# Editing a nanobody against a bacterial ubiquitin-like domain

The site on this bacterial ubiquitin-like domain-containing protein poses a mixed chemical problem. A strand offers backbone hydrogen bonds but carries glutamates, while the neighboring helix presents hydrophobic side chains flanked by arginines. A binder has to accommodate both charges within a small area.

Target sequence: MGATRLRVLDISGSRATEVEAPDDVAINRVLTVLIERMNLPLNSPDGQLMSYKLHHRRSGRQLLDHQTLADVGVVDGDELRLQPEITAG

Starting nanobody: EVQLVESGGGLVQAGGSLRLSCAASGFISLYDVDGWYRQAPGKQRVVVASIDNDGNKKYANSVKGRFTISRDNAKNTVYLQMNSLKPEDTAVYYCARRREGSGPDYASWGQGTQVTVSS

This is the structural model for those sequences.
Amino acid sequence: MGATRLRVLDISGSRATEVEAPDDVAINRVLTVLIERMNLPLNSPDGQLMSYKLHHRRSGRQLLDHQTLADVGVVDGDELRLQPEITAG
Amino acid sequence: EVQLVESGGGLVQAGGSLRLSCAASGFISLYDVDGWYRQAPGKQRVVVASIDNDGNKKYANSVKGRFTISRDNAKNTVYLQMNSLKPEDTAVYYCARRREGSGPDYASWGQGTQVTVSS
Repeated sequence: MGATRLRVLDISGSRATEVEAPDDVAINRVLTVLIERMNLPLNSPDGQLMSYKLHHRRSGRQLLDHQTLADVGVVDGDELRLQPEITAG
Repeated sequence: EVQLVESGGGLVQAGGSLRLSCAASGFISLYDVDGWYRQAPGKQRVVVASIDNDGNKKYANSVKGRFTISRDNAKNTVYLQMNSLKPEDTAVYYCARRREGSGPDYASWGQGTQVTVSS
């Protein structure tokens, strides 16, 4: 079981958090831990539920919830951008 | 490789307080559990408190209500606030980081900080 060392960027791209993430765990679990460790809000200012997605900067692709970092080929030094989304629909 | 450095130990009178810090170098781990352990002279190292990746905290019965584990993710630092200290709390305190779901046998350890509680 390996870990990938990467930077997680906020939506602006100006703040980065250096993390070591497991490469064999589903992206939705990685997001759950990131929400806790980065203290990300679960509700928008107007009270709507939010979720987050990760975009892989090098490939330009959004990481899907069921994938792992290994599935996508994320490597050490890569950057992932957090993208908040309103889930109310 | 993560390195863990404890600080904040010292000599304190019974009933006093200390705050231990554990600074981790490098990356914030998204798969490890952070914890505090202590080892009194001639005794085995035992768990005092832990905080997992979901923020759930656990404590040894002997310290519940007196000690509080917390974490500052921006500083990659874990704290142990120790209040109402007793002579029985005298020990070397170690911070440790272990993979979620594994036991402490696979933990990474700091070098330890001495806490001495005098009556």

All structures and outcomes here are computed predictions, with no experimental confirmation. Numbering is sequential along each chain and follows no antibody scheme. Each step edits the template, meaning the best design so far, which is initially the starting nanobody.

## Step 1: S29->D

S29->D in CDR1 ranks lower than the template. Serine makes a hydrogen bond involving backbone with target R37, whereas the variant cannot be placed reliably. Repulsion from nearby target E20 is one possible cause.

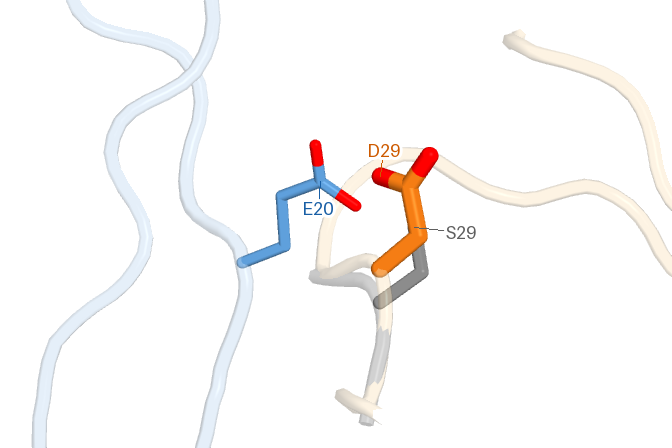
S29->D beside target E20, with the old side chain gray, the new one orange and target residues blue. Each close-up shows one of several predicted models, with close polar atoms joined by dashes; the text counts only contacts that most of the models share.

## Step 2: N53->W

N53->W in CDR2 comes out behind in the prediction. Asparagine rests against target V33 and hydrogen-bonds to target R37. With tryptophan the binding mode is uncertain, suggesting that a bulky ring fits poorly against the helix.

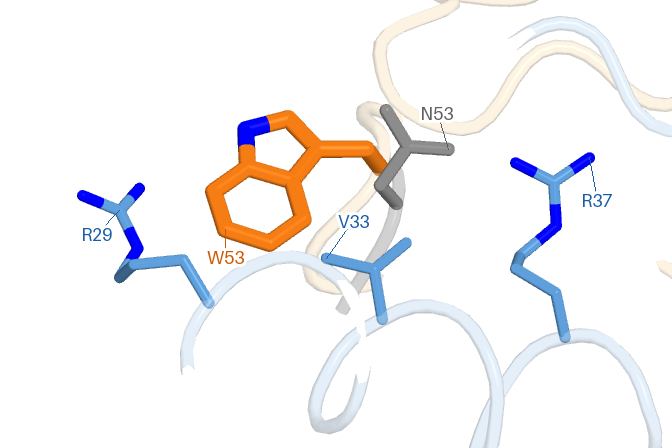
N53->W with target R29, V33 and R37.

## Step 3: Y31->N + E100->A

Y31->N + E100->A, in CDR1 and CDR3, ranks lower. The tyrosine covers target A3, E20, A21 and P22 and hydrogen-bonds to that glutamate, while binder E100 forms a salt bridge with target R29. Alanine cannot keep this bridge, but no dependable structure emerges, and either edit could be responsible.

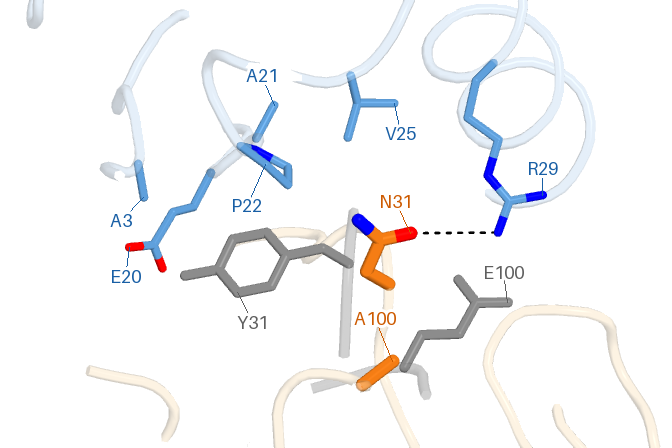
Y31->N + E100->A with target A3, E20, A21, P22, V25 and R29.

## Step 4: R99->K

With R99->K in CDR3, the design falls behind the template. Arginine lies against target M1 and forms a salt bridge with target D24. Lysine keeps the charge, yet the variant's placement is unresolved, so charge alone seems insufficient in this template.

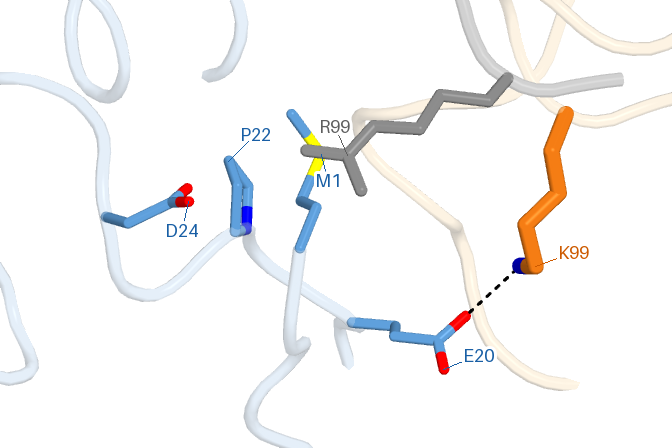
R99->K with target M1, E20, P22 and D24.

## Step 5: F27->M + I28->G + L30->I

The CDR1 combination F27->M + I28->G + L30->I ranks lower. In the template, F27 lies across target R5 and E18 to E20, binder I28 and L30 pair with the target strand through their backbones, and the leucine reaches target V19, A21, V33 and L34.

The variant has no well-defined docking. Glycine's flexibility or isoleucine's branching near the backbone may disturb the pairing, though the edits cannot be separated.

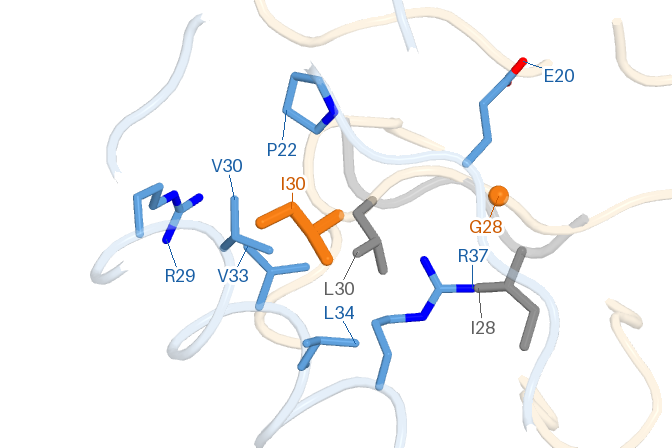
L30->I + I28->G, laid onto the template's pose, with target E20, V30, V33, L34 and R37 among the residues drawn.

## Step 6: F27->W

F27->W ranks about level with the template, which stays unchanged. Like phenylalanine, tryptophan contacts target R5, E18 and V19, but it trades target E20 for L6. This strand surface appears to accept a larger aromatic ring without rewarding it.

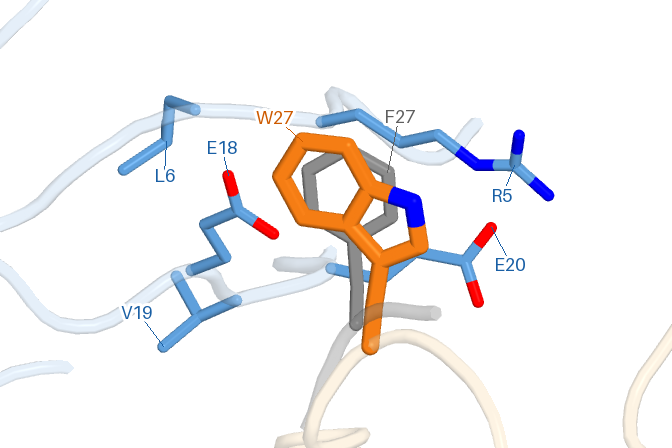
F27->W with target R5, L6, E18, V19 and E20.

## Step 7: N53->S + G55->D

The prediction puts N53->S + G55->D, both in CDR2, behind the template. It yields no trustworthy complex, so explanations are tentative. Serine may be too short to keep asparagine's hydrogen bond to target R37, and aspartate introduces a like charge where glycine grazes target E36.

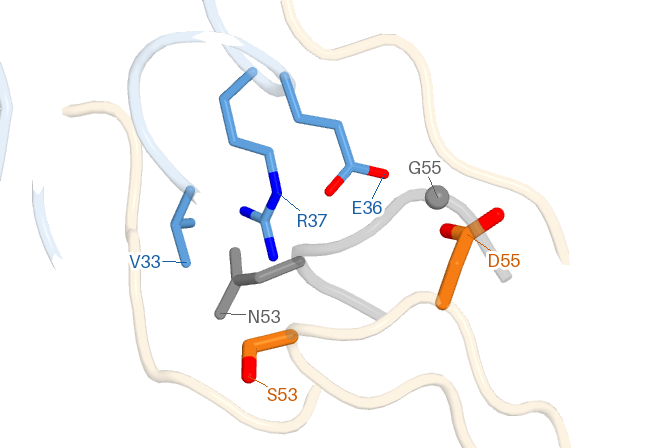
N53->S + G55->D with target V33, E36 and R37.

## Step 8: F27->L + N53->M

F27->L + N53->M ranks lower and leaves the nanobody's orientation in doubt. Leucine removes the aromatic face over the target strand, and methionine lacks the amide that bonds to target R37. Either loss could matter.

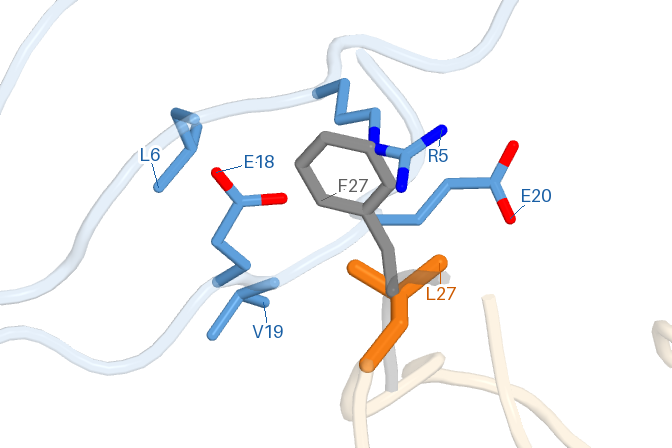
F27->L with target R5, L6, E18, V19 and E20.

## Step 9: I28->E + L30->Y + E100->Y

I28->E + L30->Y + E100->Y comes out behind. Its contacts cannot be assigned, but each edit has a plausible cost. Glutamate at binder position 28 approaches target E18 and E20, tyrosine may crowd the leucine's hydrophobic site, and the salt bridge to target R29 loses its acid.

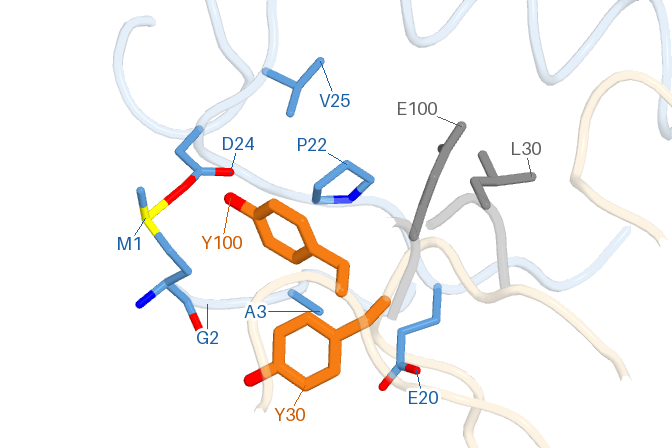
L30->Y + E100->Y, laid onto the template's pose, with target M1, G2, A3, E20, P22, D24 and V25.

## Step 10: Y31->N + R99->K + D105->E

Y31->N + R99->K + D105->E comes out roughly even and is not carried forward. Of the tyrosine's partners, asparagine keeps only target P22. Lysine gives up target M1 and D24, and CDR3 position 105 has no consistent contact with either acid.

The lost contacts thus seem dispensable in this combination. The contacts do not explain why R99->K fares better here than alone.

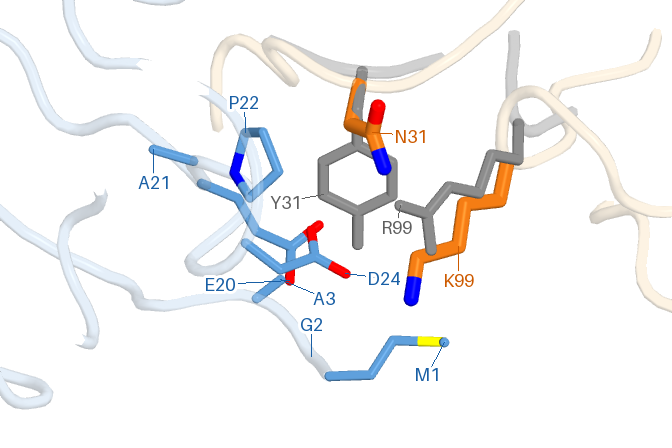
Y31->N + R99->K with target M1, G2, A3, E20, A21, P22 and D24.

## Step 11: I28->G + G55->Y

I28->G + G55->Y ranks below the template, and the complex is poorly determined. Glycine could still make the backbone bonds to target E18 and E20, but may hold that conformation less readily. Tyrosine also adds bulk near target E36.

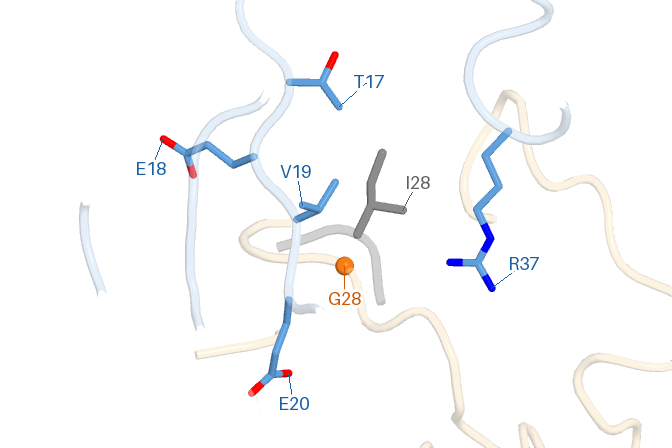
I28->G with target T17, E18, V19, E20 and R37.

## Step 12: I28->H

On its own, I28->H ranks lower, with no settled arrangement on the target. Although isoleucine bonds to target E18 and E20 through its backbone, the side chain appears to matter, perhaps because beta-branched residues favor an extended strand.

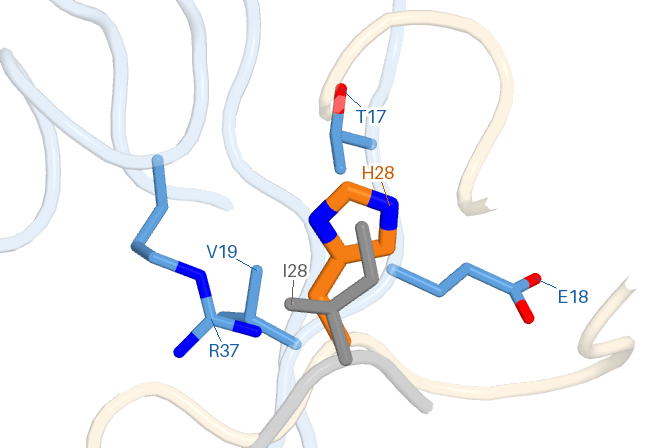
I28->H with target T17, E18, V19 and R37.

## Step 13: R99->Y

R99->Y comes out behind in the prediction. Tyrosine cannot reproduce arginine's salt bridge to target D24, and its own contacts remain uncertain. Step 10 loses that bridge at no net cost, so this is at most a partial explanation.

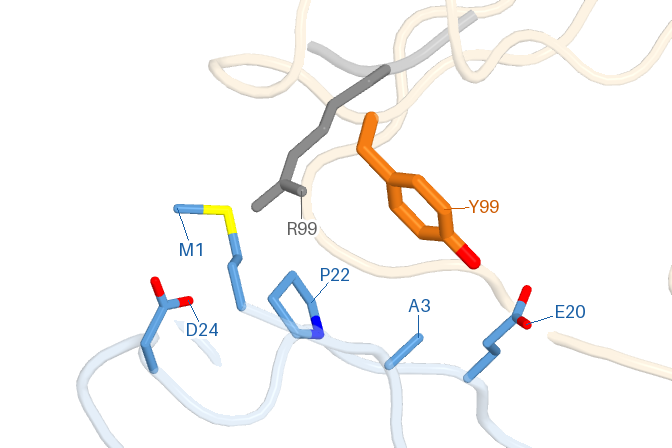
R99->Y with target M1, A3, E20, P22 and D24.

## Step 14: E100->Y + G103->S + Y106->D

The CDR3 set E100->Y + G103->S + Y106->D ranks lower and does not dock convincingly. Of the original residues, only E100 steadily engages the target, at R29. Losing that salt bridge may contribute, as may a change in loop shape.

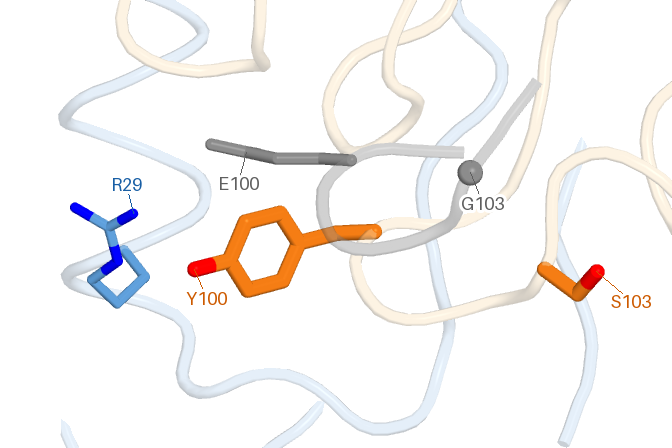
E100->Y + G103->S with target R29.

## Step 15: Y31->D + D32->A + D34->E

Y31->D + D32->A + D34->E in CDR1 ranks higher and becomes the template. Binder D31 keeps only the contact with target P22, alanine removes a negative charge close to target E20, and binder E34 merely brushes target R37, as aspartate does before it.

Elsewhere, binder I28 gains packing against target T17 and R37, and framework N76 gains a hydrogen bond to that arginine. The backbone-mediated bonds from binder S29 and N73 to target R37 disappear. Relief of repulsion at binder position 32 is a reasonable inference, but no variant isolates it.

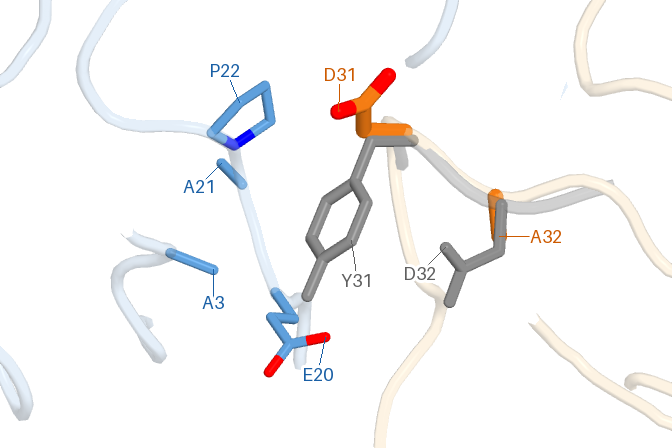
Y31->D + D32->A with target A3, E20, A21 and P22.

## Step 16: E34->D + N53->D

E34->D + N53->D comes out far behind the new template. The first edit reverts a residue at the fringe of target R37, and the second replaces the amide contacting target V33 and R37. An acid might seem suited to arginine, yet no reliable complex results. Burying charge against valine may be costly, although the reversion could also contribute.

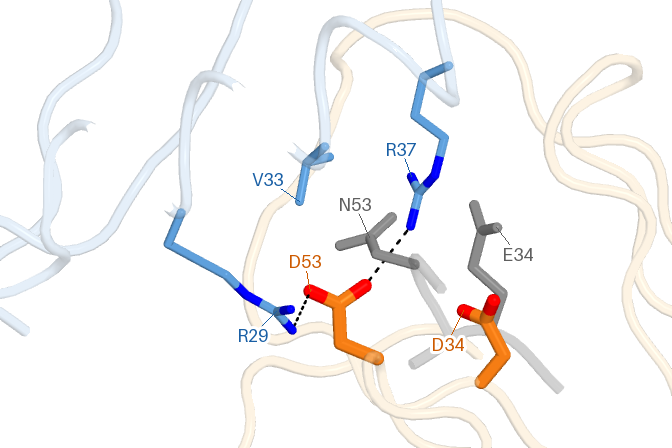
N53->D + E34->D with target R29, V33 and R37.

## Step 17: R99->K + S102->G

R99->K + S102->G in CDR3 comes out ahead, and both edits join the template. By now, binder R99 only skims target M1, G2, P22 and D24, so replacing it may cost less than in step 4. Lysine makes no lasting contact, nor does either residue at position 102.

Meanwhile, binder L30 exchanges target L34 for V30. The benefit may be indirect, as contacts at the edited positions do not account for it.

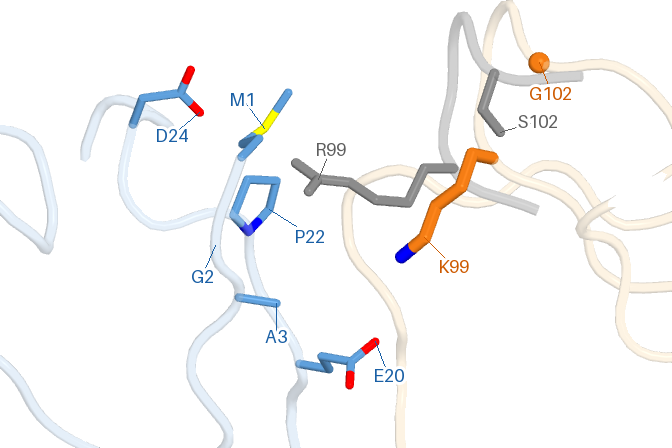
R99->K + S102->G with target M1, G2, A3, E20, P22 and D24.

## Step 18: S29->Q

S29->Q in CDR1 ranks higher and is kept. Both serine and glutamine have only marginal contact with target E20, while neighboring binder L30 shifts from target V19 to V25. Unlike the aspartate of step 1, glutamine adds no negative charge. It may help reseat the leucine, but no new direct bond explains the gain.

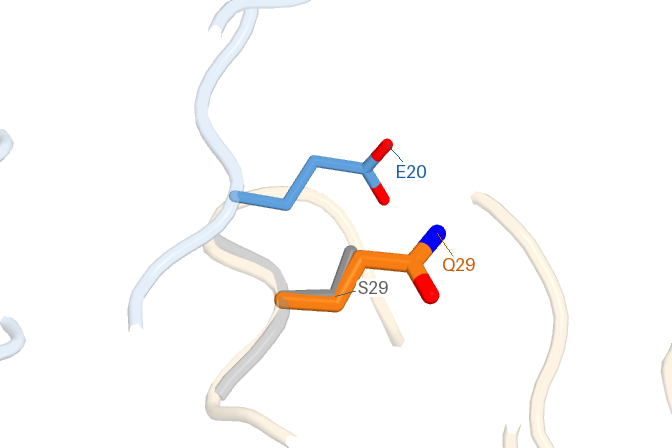
S29->Q beside target E20.

## The design with S29->Q + Y31->D + D32->A + D34->E + R99->K + S102->G

The best design carries the edits of steps 15, 17 and 18. It ranks far higher than the starting nanobody, and its interface is predicted with moderate confidence.

Final sequence: EVQLVESGGGLVQAGGSLRLSCAASGFIQLDAVEGWYRQAPGKQRVVVASIDNDGNKKYANSVKGRFTISRDNAKNTVYLQMNSLKPEDTAVYYCARRKEGGGPDYASWGQGTQVTVSS

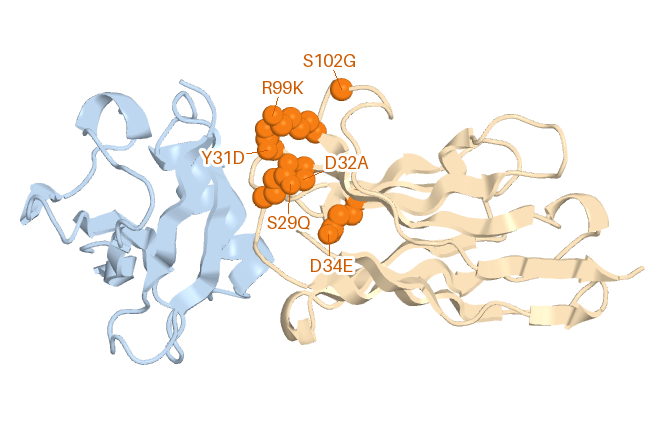
The whole final complex, with the target pale blue, the binder pale orange and side chains that differ from the start as orange spheres.

## What this target wants from a binder

The predictions favor a CDR1 that pairs with the backbone of target E18 and E20 through binder positions 28 and 30. Isoleucine suits position 28, and leucine at 30 fits among target A21, V25, V30 and V33. Binder position 27 takes an aromatic ring, with phenylalanine and tryptophan about equal.

Along the helix, the favored design keeps a small neutral amide at binder N53, against target V33 and R37. Binder D54 and R71 form salt bridges with target R29 and E36, respectively, while framework N73 and N76 hydrogen-bond to target R37. These last four binder positions are never edited, so their value is inferred from contacts alone.

At the margins, the predictions favor glutamine at binder position 29 and the combination that removes the acid at 32. They disfavor aspartate at 29, histidine at 28 and tryptophan at 53. Every combination that replaces binder L30 or E100, or puts glycine at 28, also ranks lower, though the individual costs are unknown. Lysine at 99 fares differently as the surrounding sequence changes, so it needs reassessing in each template.